Editing an antibody Fv against a fungal divalent ion tolerance protein

The target is the divalent ion tolerance protein from Fungi incertae sedis.

Target sequence: MSKCVPDIRAIFVTCPNEEIAKKLSRGLLTEKLVACINVIPKVTSMYWWDGEIEESTEVLLMMKTAADKVENVIQHVNENHPYDVPEVISIKIDDGSKEYMNWVTDSVRKPQLQ

Starting Fv, with heavy (H:) and light (L:) chains each numbered sequentially: VH: DVQLQESGPSLVKPSQTLSLTCSVTGDLVSLQYWSWIRKFPGNRLEYMGYVDPNGKPGYNPSLKSRISITRDTSKNQYYLDLNSVTTEDTATYYCANDVRGYWGQGTLVTVSA VL: DIVLTQSPATLSVTPGNSVSLSCRASQSINTLLHWYQQKSHESPRLLIKAVSTRMSGIPSRFSGSGSGTDFTLSINSVETEDFGMYFCQQYLTKIKTFGGGTKLEIK

The predicted pose of the binder on its target:
Amino acid sequence: MSKCVPDIRAIFVTCPNEEIAKKLSRGLLTEKLVACINVIPKVTSMYWWDGEIEESTEVLLMMKTAADKVENVIQHVNENHPYDVPEVISIKIDDGSKEYMNWVTDSVRKPQLQ
Amino acid sequence: DVQLQESGPSLVKPSQTLSLTCSVTGDLVSLQYWSWIRKFPGNRLEYMGYVDPNGKPGYNPSLKSRISITRDTSKNQYYLDLNSVTTEDTATYYCANDVRGYWGQGTLVTVSA
Amino acid sequence: DIVLTQSPATLSVTPGNSVSLSCRASQSINTLLHWYQQKSHESPRLLIKAVSTRMSGIPSRFSGSGSGTDFTLSINSVETEDFGMYFCQQYLTKIKTFGGGTKLEIK
């Protein structure tokens, strides 16, 4: 495992449909909060609700960004997502191709913040 | 800016169906949760139900046999139908996106013979 | 059902003084509680979301605290425009519930 890998996070967000997922994705990308978003359609979500296991079809967003953007991503999702309590969770990426990991960092860096 | 406006009758007779329309501007009905909330005389608020971004409704169990919430995305509107009303249904009815804090002005509906 | 009990029902205050309004939930709702203000002949206005986050344009004299079952809305140095009804709302469940309200009135 490389110790020189930039601190990159994967962020997962569930959305009720693809139209909302794409709108949220465009907002995040426009504000340079994330480098890349995969939109994964037709995810079956299963969870307890009102004493029963409920199933729903949702859309999953997987995003890549720098660690220092995670809080801003969470805030943006909380402000723009239709759910009262959106699912927005982060995991650390341990390793990856160096060029891609650097591209992620560069894609979310504002020019005046070097 | 998101704006919501209720429309419909102000007087409904007992046993009839109360039908209200909410017209939304500044956002798309297909992109949010949209709810109906009513305020009884005496200032009690009741959350009646919602329609989700996929058009699926959720209803307060106290109303489930009488309530229908639907939408028309081409008109950017959503609707409340409350069947078999009684004088106990006299209230000010609000359409709302209460997740974001947007409320209509409210419309008083009186149920009276 | 999650019941929200607000106290006091009525609170009389001289402008310039500070007040606290209570909301108690019948079971834990963590921090899933909003505060609304409603003045006469107006729609409810979302004041504070998620216990403590003021909505845009809400003066800093309003603050909220609490978690679990006990929640407080504080108004430091009440101004004349603050009089009206205050409601708490839980949003842990999809079918939300409101407290019975506290009327804030001039003493």

Every structure here is predicted, and each verdict on binding is computed from those models rather than measured.

1. With H:p.Pro53Tyr/H:p.Arg100Lys, the modelled interface deteriorates sharply. In the starting design, H:Pro53 of CDR-H2 rests against Pro16, Ile20 and Pro82 (unprefixed residues are the target's), and H:Arg100 of CDR-H3 hydrogen-bonds to the backbone of Asn78 and Glu79. The variant cannot be placed reliably. Tyrosine may be too bulky for the proline's niche, but either edit could be responsible.

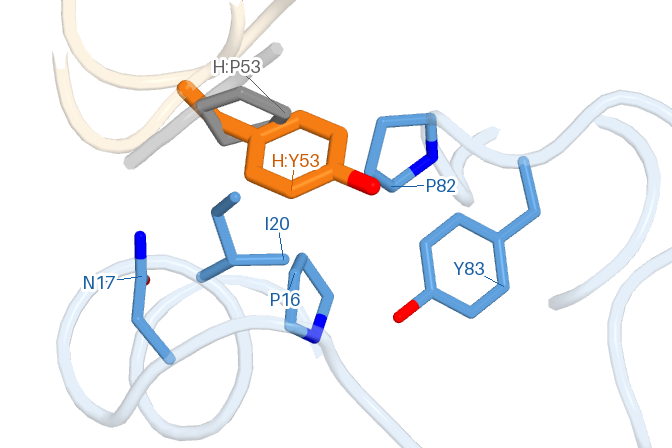
H:p.Pro53Tyr, with the old side chain in gray, the new one in orange, and target Pro16, Asn17, Ile20, Pro82 and Tyr83 in blue. In every panel, a dashed line is a polar contact in that particular model; the text goes by what most predictions agree on, which may be fewer bonds.

2. The pair H:p.Asn54Leu/L:p.Tyr91Lys is predicted to impair binding severely. H:Asn54 in CDR-H2 hydrogen-bonds to Asn17 and the Pro16 backbone, while L:Tyr91 in CDR-L3 lies against Asp84 and Val85. Leucine's side chain cannot form hydrogen bonds, a plausible cost, although the new model is too uncertain to show what either replacement does.

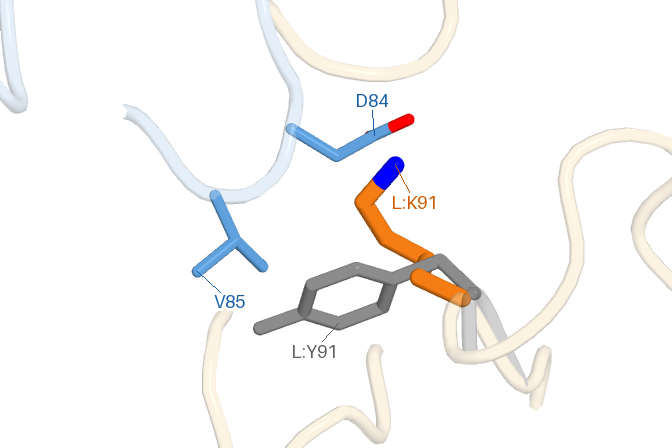
L:p.Tyr91Lys near target Asp84 and Val85, with the variant laid onto the earlier design's pose.

3. After H:p.Val99Asn/L:p.Val51Ala, the modelled interface deteriorates. H:Val99 in CDR-H3 originally touches Asp84, whereas L:Val51 in CDR-L2 has no consistent target partner. No dependable binding geometry emerges, so the contacts cannot explain the loss. The starting design remains the current lead.

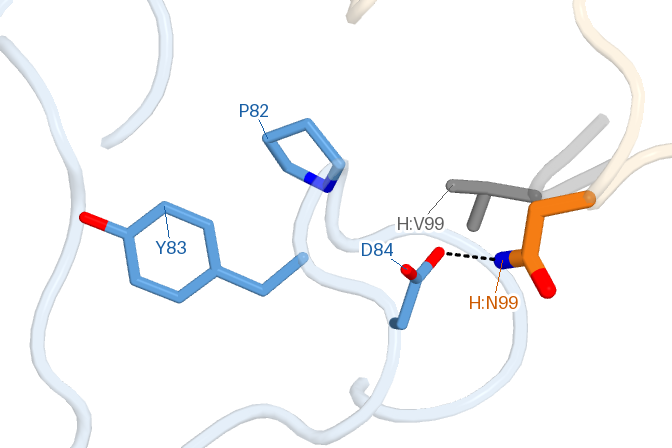
H:p.Val99Asn beside target Pro82, Tyr83 and Asp84.

4. Combining H:p.Asn54Ser/L:p.Leu32His is predicted to impair binding greatly. Serine is polar but may be too short to reproduce the asparagine's bonds to Pro16 and Asn17. In CDR-L1, histidine replaces a leucine that makes hydrophobic contact with Val85. Either could matter, and the variant's placement is unresolved.

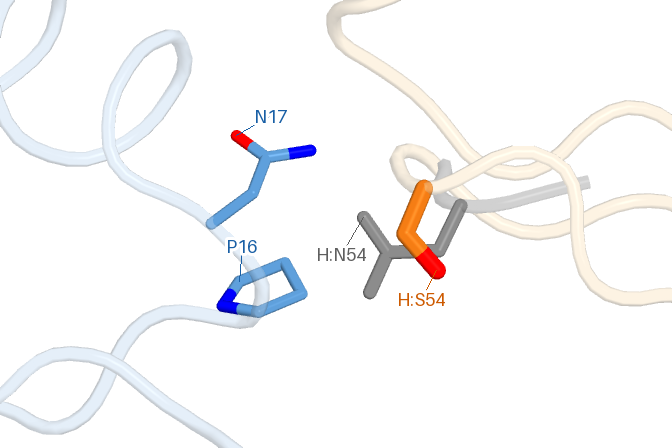
H:p.Asn54Ser with target Pro16 and Asn17.

5. With L:p.Leu92Lys/L:p.Thr93Ser, the modelled interface improves. The original CDR-L3 residues only graze Trp49. L:Lys92 now makes a backbone hydrogen bond to it, while L:Ser93 brushes Trp49 and Asp50. A main-chain bond suggests that the loop sits better, without implying a need for the new charge. Both edits enter the current lead, their separate contributions unknown.

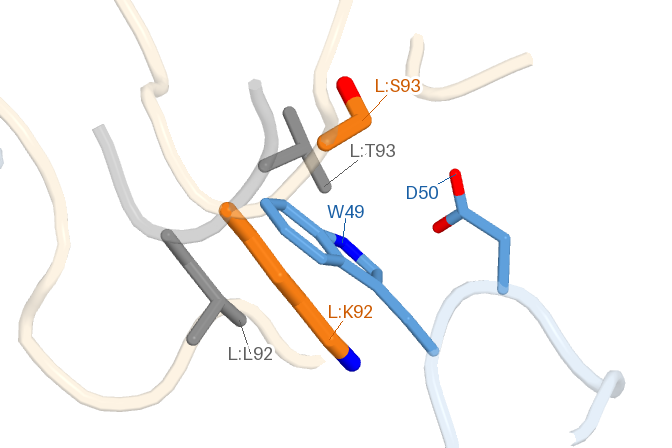
L:p.Leu92Lys/L:p.Thr93Ser next to target Trp49 and Asp50.

6. The pair H:p.Tyr33Phe/L:p.Tyr91Arg is predicted to improve binding. In CDR-H1, H:Phe33 keeps the ring contact with Pro82 and Tyr83 without the hydroxyl. L:Arg91 still lies against Asp84 and adds a salt bridge to it, while L:Lys96 loses its own. Arginine's positive guanidinium group suits a carboxylate, which may explain the gain, though this design does not separate the edits. Both are carried forward.

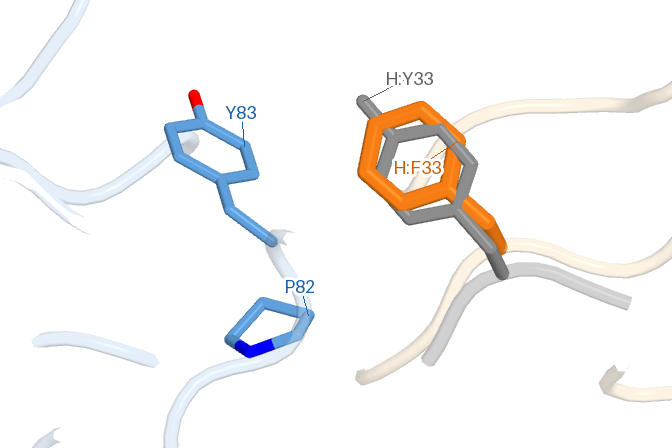
H:p.Tyr33Phe beside target Pro82 and Tyr83.

7. Under the single edit H:p.Leu31Gly, the modelled interface deteriorates. H:Leu31 in CDR-H1 covers Glu19, Ile20 and Lys23 on a target helix. Glycine merely skims Ile20 and Pro82, and H:Pro53 trades its contact with Ile20 for Pro82. The helix probably favors a side chain that buries the isoleucine and the aliphatic parts of its charged neighbours. Leucine stays.

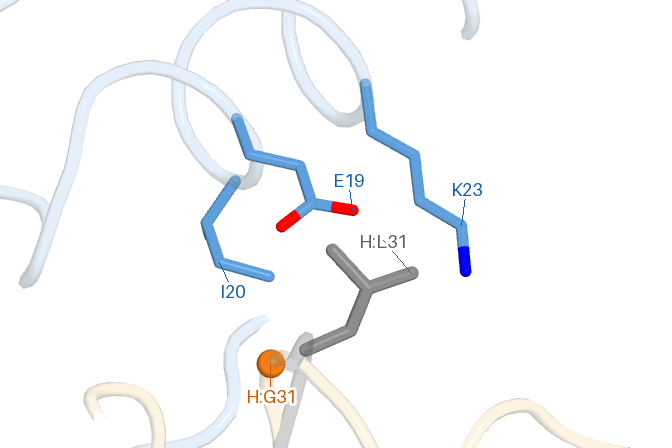
H:p.Leu31Gly with target Glu19, Ile20 and Lys23.

8. On its own, H:p.Val99Arg is predicted to improve binding. Valine reaches only Asp84, but arginine extends along Pro82, Tyr83 and Asp84 and hydrogen-bonds to the His81 backbone, a bond that H:Arg100 gives up. Elsewhere, H:Ser30 gains a backbone bond to Asn17, L:Leu32 meets Val85 again, and L:Lys96 recovers its bridge to Asp84. A long hydrogen-bond donor appears to suit this target loop, and the edit joins the current lead.

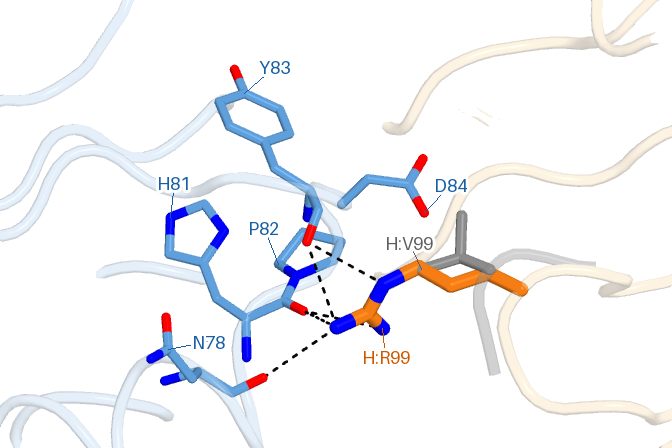
H:p.Val99Arg among target Asn78, His81, Pro82, Tyr83 and Asp84.

9. Introducing H:p.Ser30Tyr/H:p.Phe33Val leaves predicted binding about the same. H:Tyr30 keeps the backbone bond to Asn17 but replaces a hydrogen bond to Glu19 with packing. The smaller H:Val33 holds Tyr83 and releases Pro82, which H:Pro53 picks up. H:Lys56 gains a salt bridge to Glu54, while L:Lys92 loses its bond to Trp49 and L:Lys94 its packing against Glu54. These exchanges may cancel, and neither edit is kept.

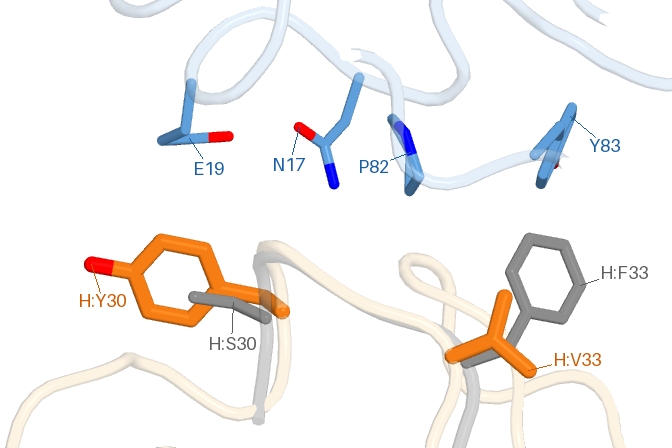
H:p.Ser30Tyr/H:p.Phe33Val with target Asn17, Glu19, Pro82 and Tyr83.

10. After H:p.Asn54Gly/L:p.Ser93Gly, the modelled interface deteriorates sharply. H:Gly54 loses the hydrogen bonds to Pro16 and Asn17, whereas L:Gly93 brushes Trp49 and Asp50 much as serine does. The missing amide is the likelier cause, although either glycine could also loosen its loop.

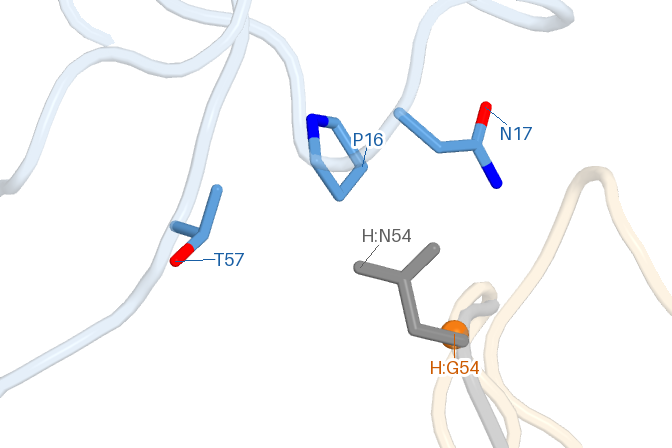
H:p.Asn54Gly near target Pro16, Asn17 and Thr57.

11. The design carrying H:p.Leu31Ile/H:p.Arg100Tyr is predicted to impair binding. H:Ile31 touches the same helix residues as leucine. H:Tyr100 keeps the bond to the Glu79 backbone, leans on that residue and also bonds to the His81 backbone. Salt bridges appear from H:Asp27 to Lys23 and from H:Arg99 to Asp84. These contacts do not explain the decline: added interactions need not make a better design.

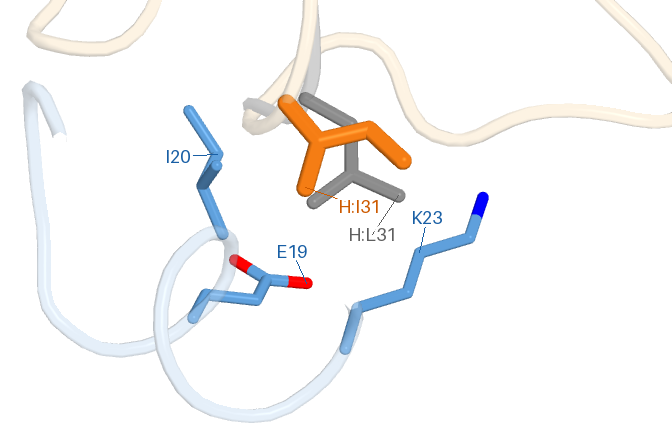
H:p.Leu31Ile beside target Glu19, Ile20 and Lys23.

12. With the reversion L:p.Arg91Tyr, the modelled interface deteriorates. Tyrosine still touches Asp84 but cannot form a salt bridge. H:Arg99 forms one instead, while H:Ser30 loses its backbone bond to Asn17 and L:Leu32 parts from Val85. This isolated edit shows that L:Arg91 contributes in its own right, probably through charge pairing, and the current lead retains it.

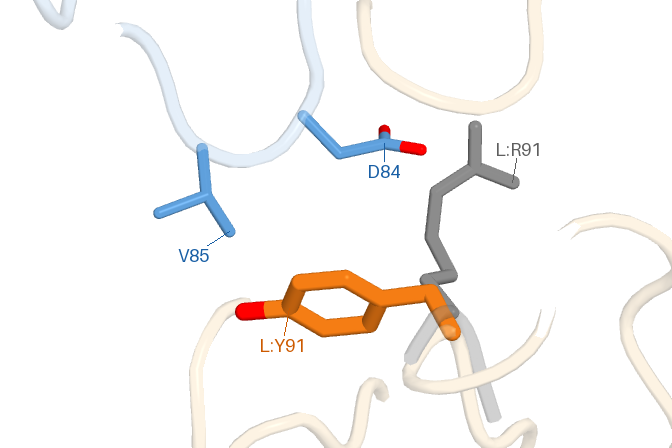
L:p.Arg91Tyr with target Asp84 and Val85.

13. Together, H:p.Leu31Trp/H:p.Asn54Asp are predicted to impair binding severely. H:Trp31 keeps only Lys23, perhaps because its ring is too large to settle against Glu19 and Ile20. H:Asp54 still bonds to Asn17 but, lacking the amide donor, no longer bonds to the Pro16 backbone. H:Ser30 and H:Pro53 also lose their backbone bonds to Asn17, suggesting a disturbance across this patch.

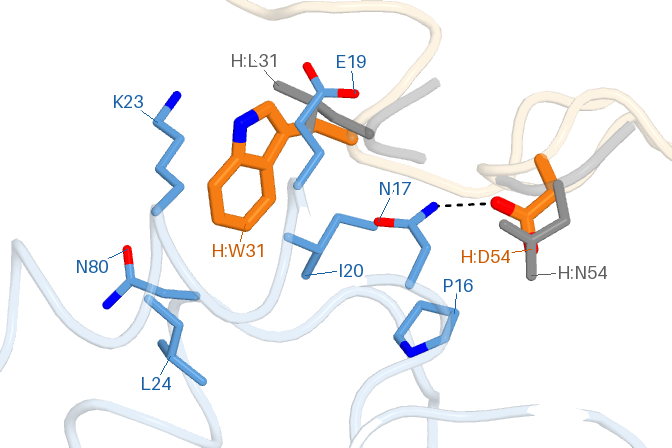
H:p.Leu31Trp/H:p.Asn54Asp amid target residues including Pro16, Asn17, Glu19, Ile20 and Lys23.

14. Under H:p.Leu31Gly/H:p.Arg99Lys, the modelled interface deteriorates. H:Lys99 reproduces arginine's contacts from His81 to Asp84, but H:Gly31 again gives up the helix packing, and a new bridge from H:Asp27 to Lys23 does not rescue the design. Since the glycine edit is unfavorable alone, it may account for the result, leaving lysine's merit open.

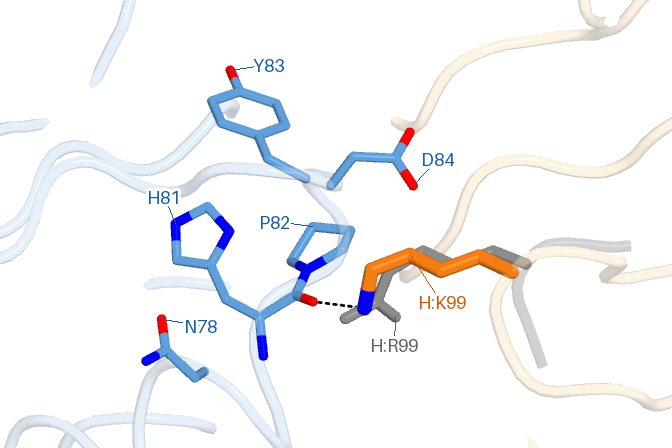
H:p.Arg99Lys among target Asn78, His81, Pro82, Tyr83 and Asp84.

15. The pair H:p.Leu31Ile/H:p.Phe33Tyr is predicted to impair binding. H:Ile31 still meets Glu19, Ile20 and Lys23, and H:Tyr33 still meets Pro82 and Tyr83, so the contacts offer no explanation. Isoleucine also appears in design 11, hinting that its branching near the backbone fits less well, but neither design isolates it.

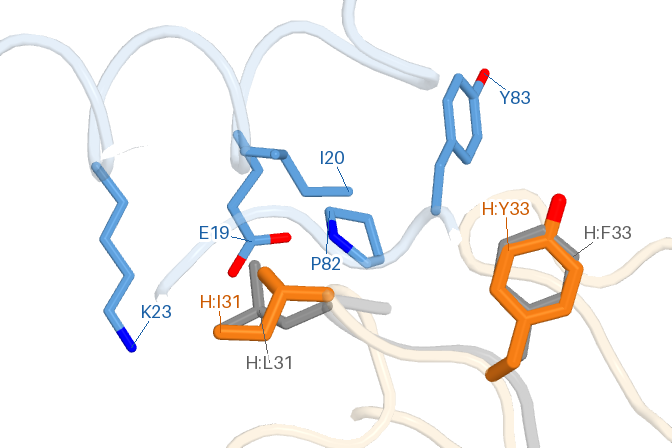
H:p.Leu31Ile/H:p.Phe33Tyr with target Glu19, Ile20, Lys23, Pro82 and Tyr83.

16. With H:p.Gly58Glu, predicted binding is essentially unchanged. Neither residue at this CDR-H2 position makes lasting contact with the target, so the added charge probably lies too far away to matter. The current lead keeps glycine.

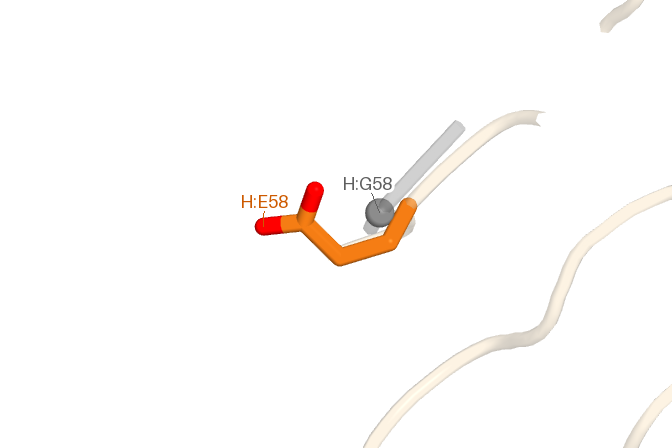
H:p.Gly58Glu, with no target residue close enough to be drawn.

17. After H:p.Leu31Asp/L:p.Lys96Thr, the modelled interface deteriorates greatly. H:Asp31 exchanges broad helix packing for a salt bridge to Lys23, and L:Thr96 in CDR-L3 loses the bridge to Asp84. H:Ser30 loses its bonds to Asn17 and Glu19, and H:Arg99 leaves Pro82 while gaining a bridge to Asp84. New contacts from H:Pro53 to Pro82 and H:Arg100 to His81 do not compensate. Lost packing and lost charge may both contribute.

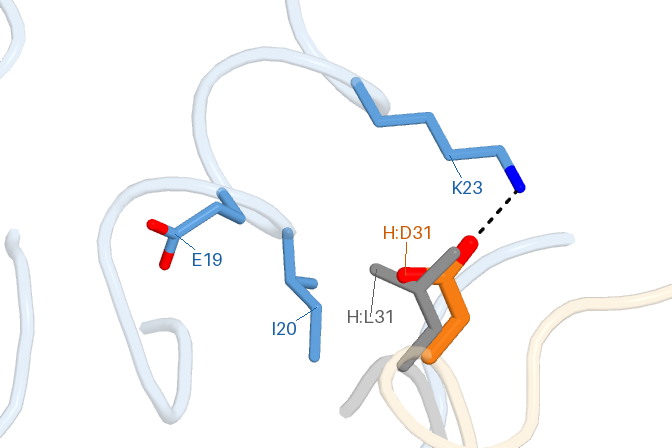
H:p.Leu31Asp beside target Glu19, Ile20 and Lys23.

Design 8 is the best overall, carrying H:p.Tyr33Phe/H:p.Val99Arg/L:p.Tyr91Arg/L:p.Leu92Lys/L:p.Thr93Ser. Its modelled interface improves greatly on the start and is predicted with moderate confidence.

Final sequence: VH: DVQLQESGPSLVKPSQTLSLTCSVTGDLVSLQFWSWIRKFPGNRLEYMGYVDPNGKPGYNPSLKSRISITRDTSKNQYYLDLNSVTTEDTATYYCANDRRGYWGQGTLVTVSA VL: DIVLTQSPATLSVTPGNSVSLSCRASQSINTLLHWYQQKSHESPRLLIKAVSTRMSGIPSRFSGSGSGTDFTLSINSVETEDFGMYFCQQRKSKIKTFGGGTKLEIK

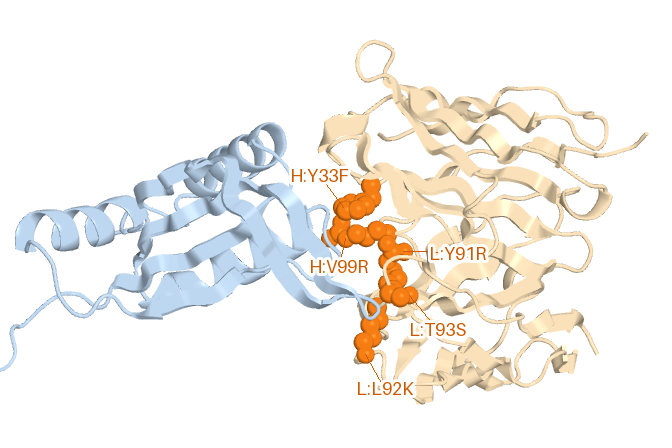
The whole final complex, with the target in pale blue, the binder in pale orange and side chains that differ from the start as orange spheres.

The predictions favor long, positively charged side chains around the target loop from His81 to Val85. L:Arg91 pairs with Asp84, and H:Arg99 lies along the loop and bonds to its backbone; each is supported by a single edit. L:Lys96 also pairs with Asp84, while nonpolar H:Phe33 and L:Leu32 cover Pro82, Tyr83 and Val85, and H:Arg100 bonds to the nearby Glu79 backbone. At Trp49, Asp50 and Glu54, the favored CDR-L3 offers backbone hydrogen bonds from L:Lys92 and L:Lys94, with the latter's charge matching Glu54.

From Pro16 to Lys23, the models prefer leucine at H:31 against the helix, compact proline at H:53 and asparagine's amide at H:54. Every design replacing H:Asn54 fares far worse, although each carries a second edit, and no design replacing H:Leu31 matches its lead. The predictions therefore argue against shrinking, enlarging or charging these residues, and against removing positive charge near Asp84, even when a new salt bridge appears in exchange.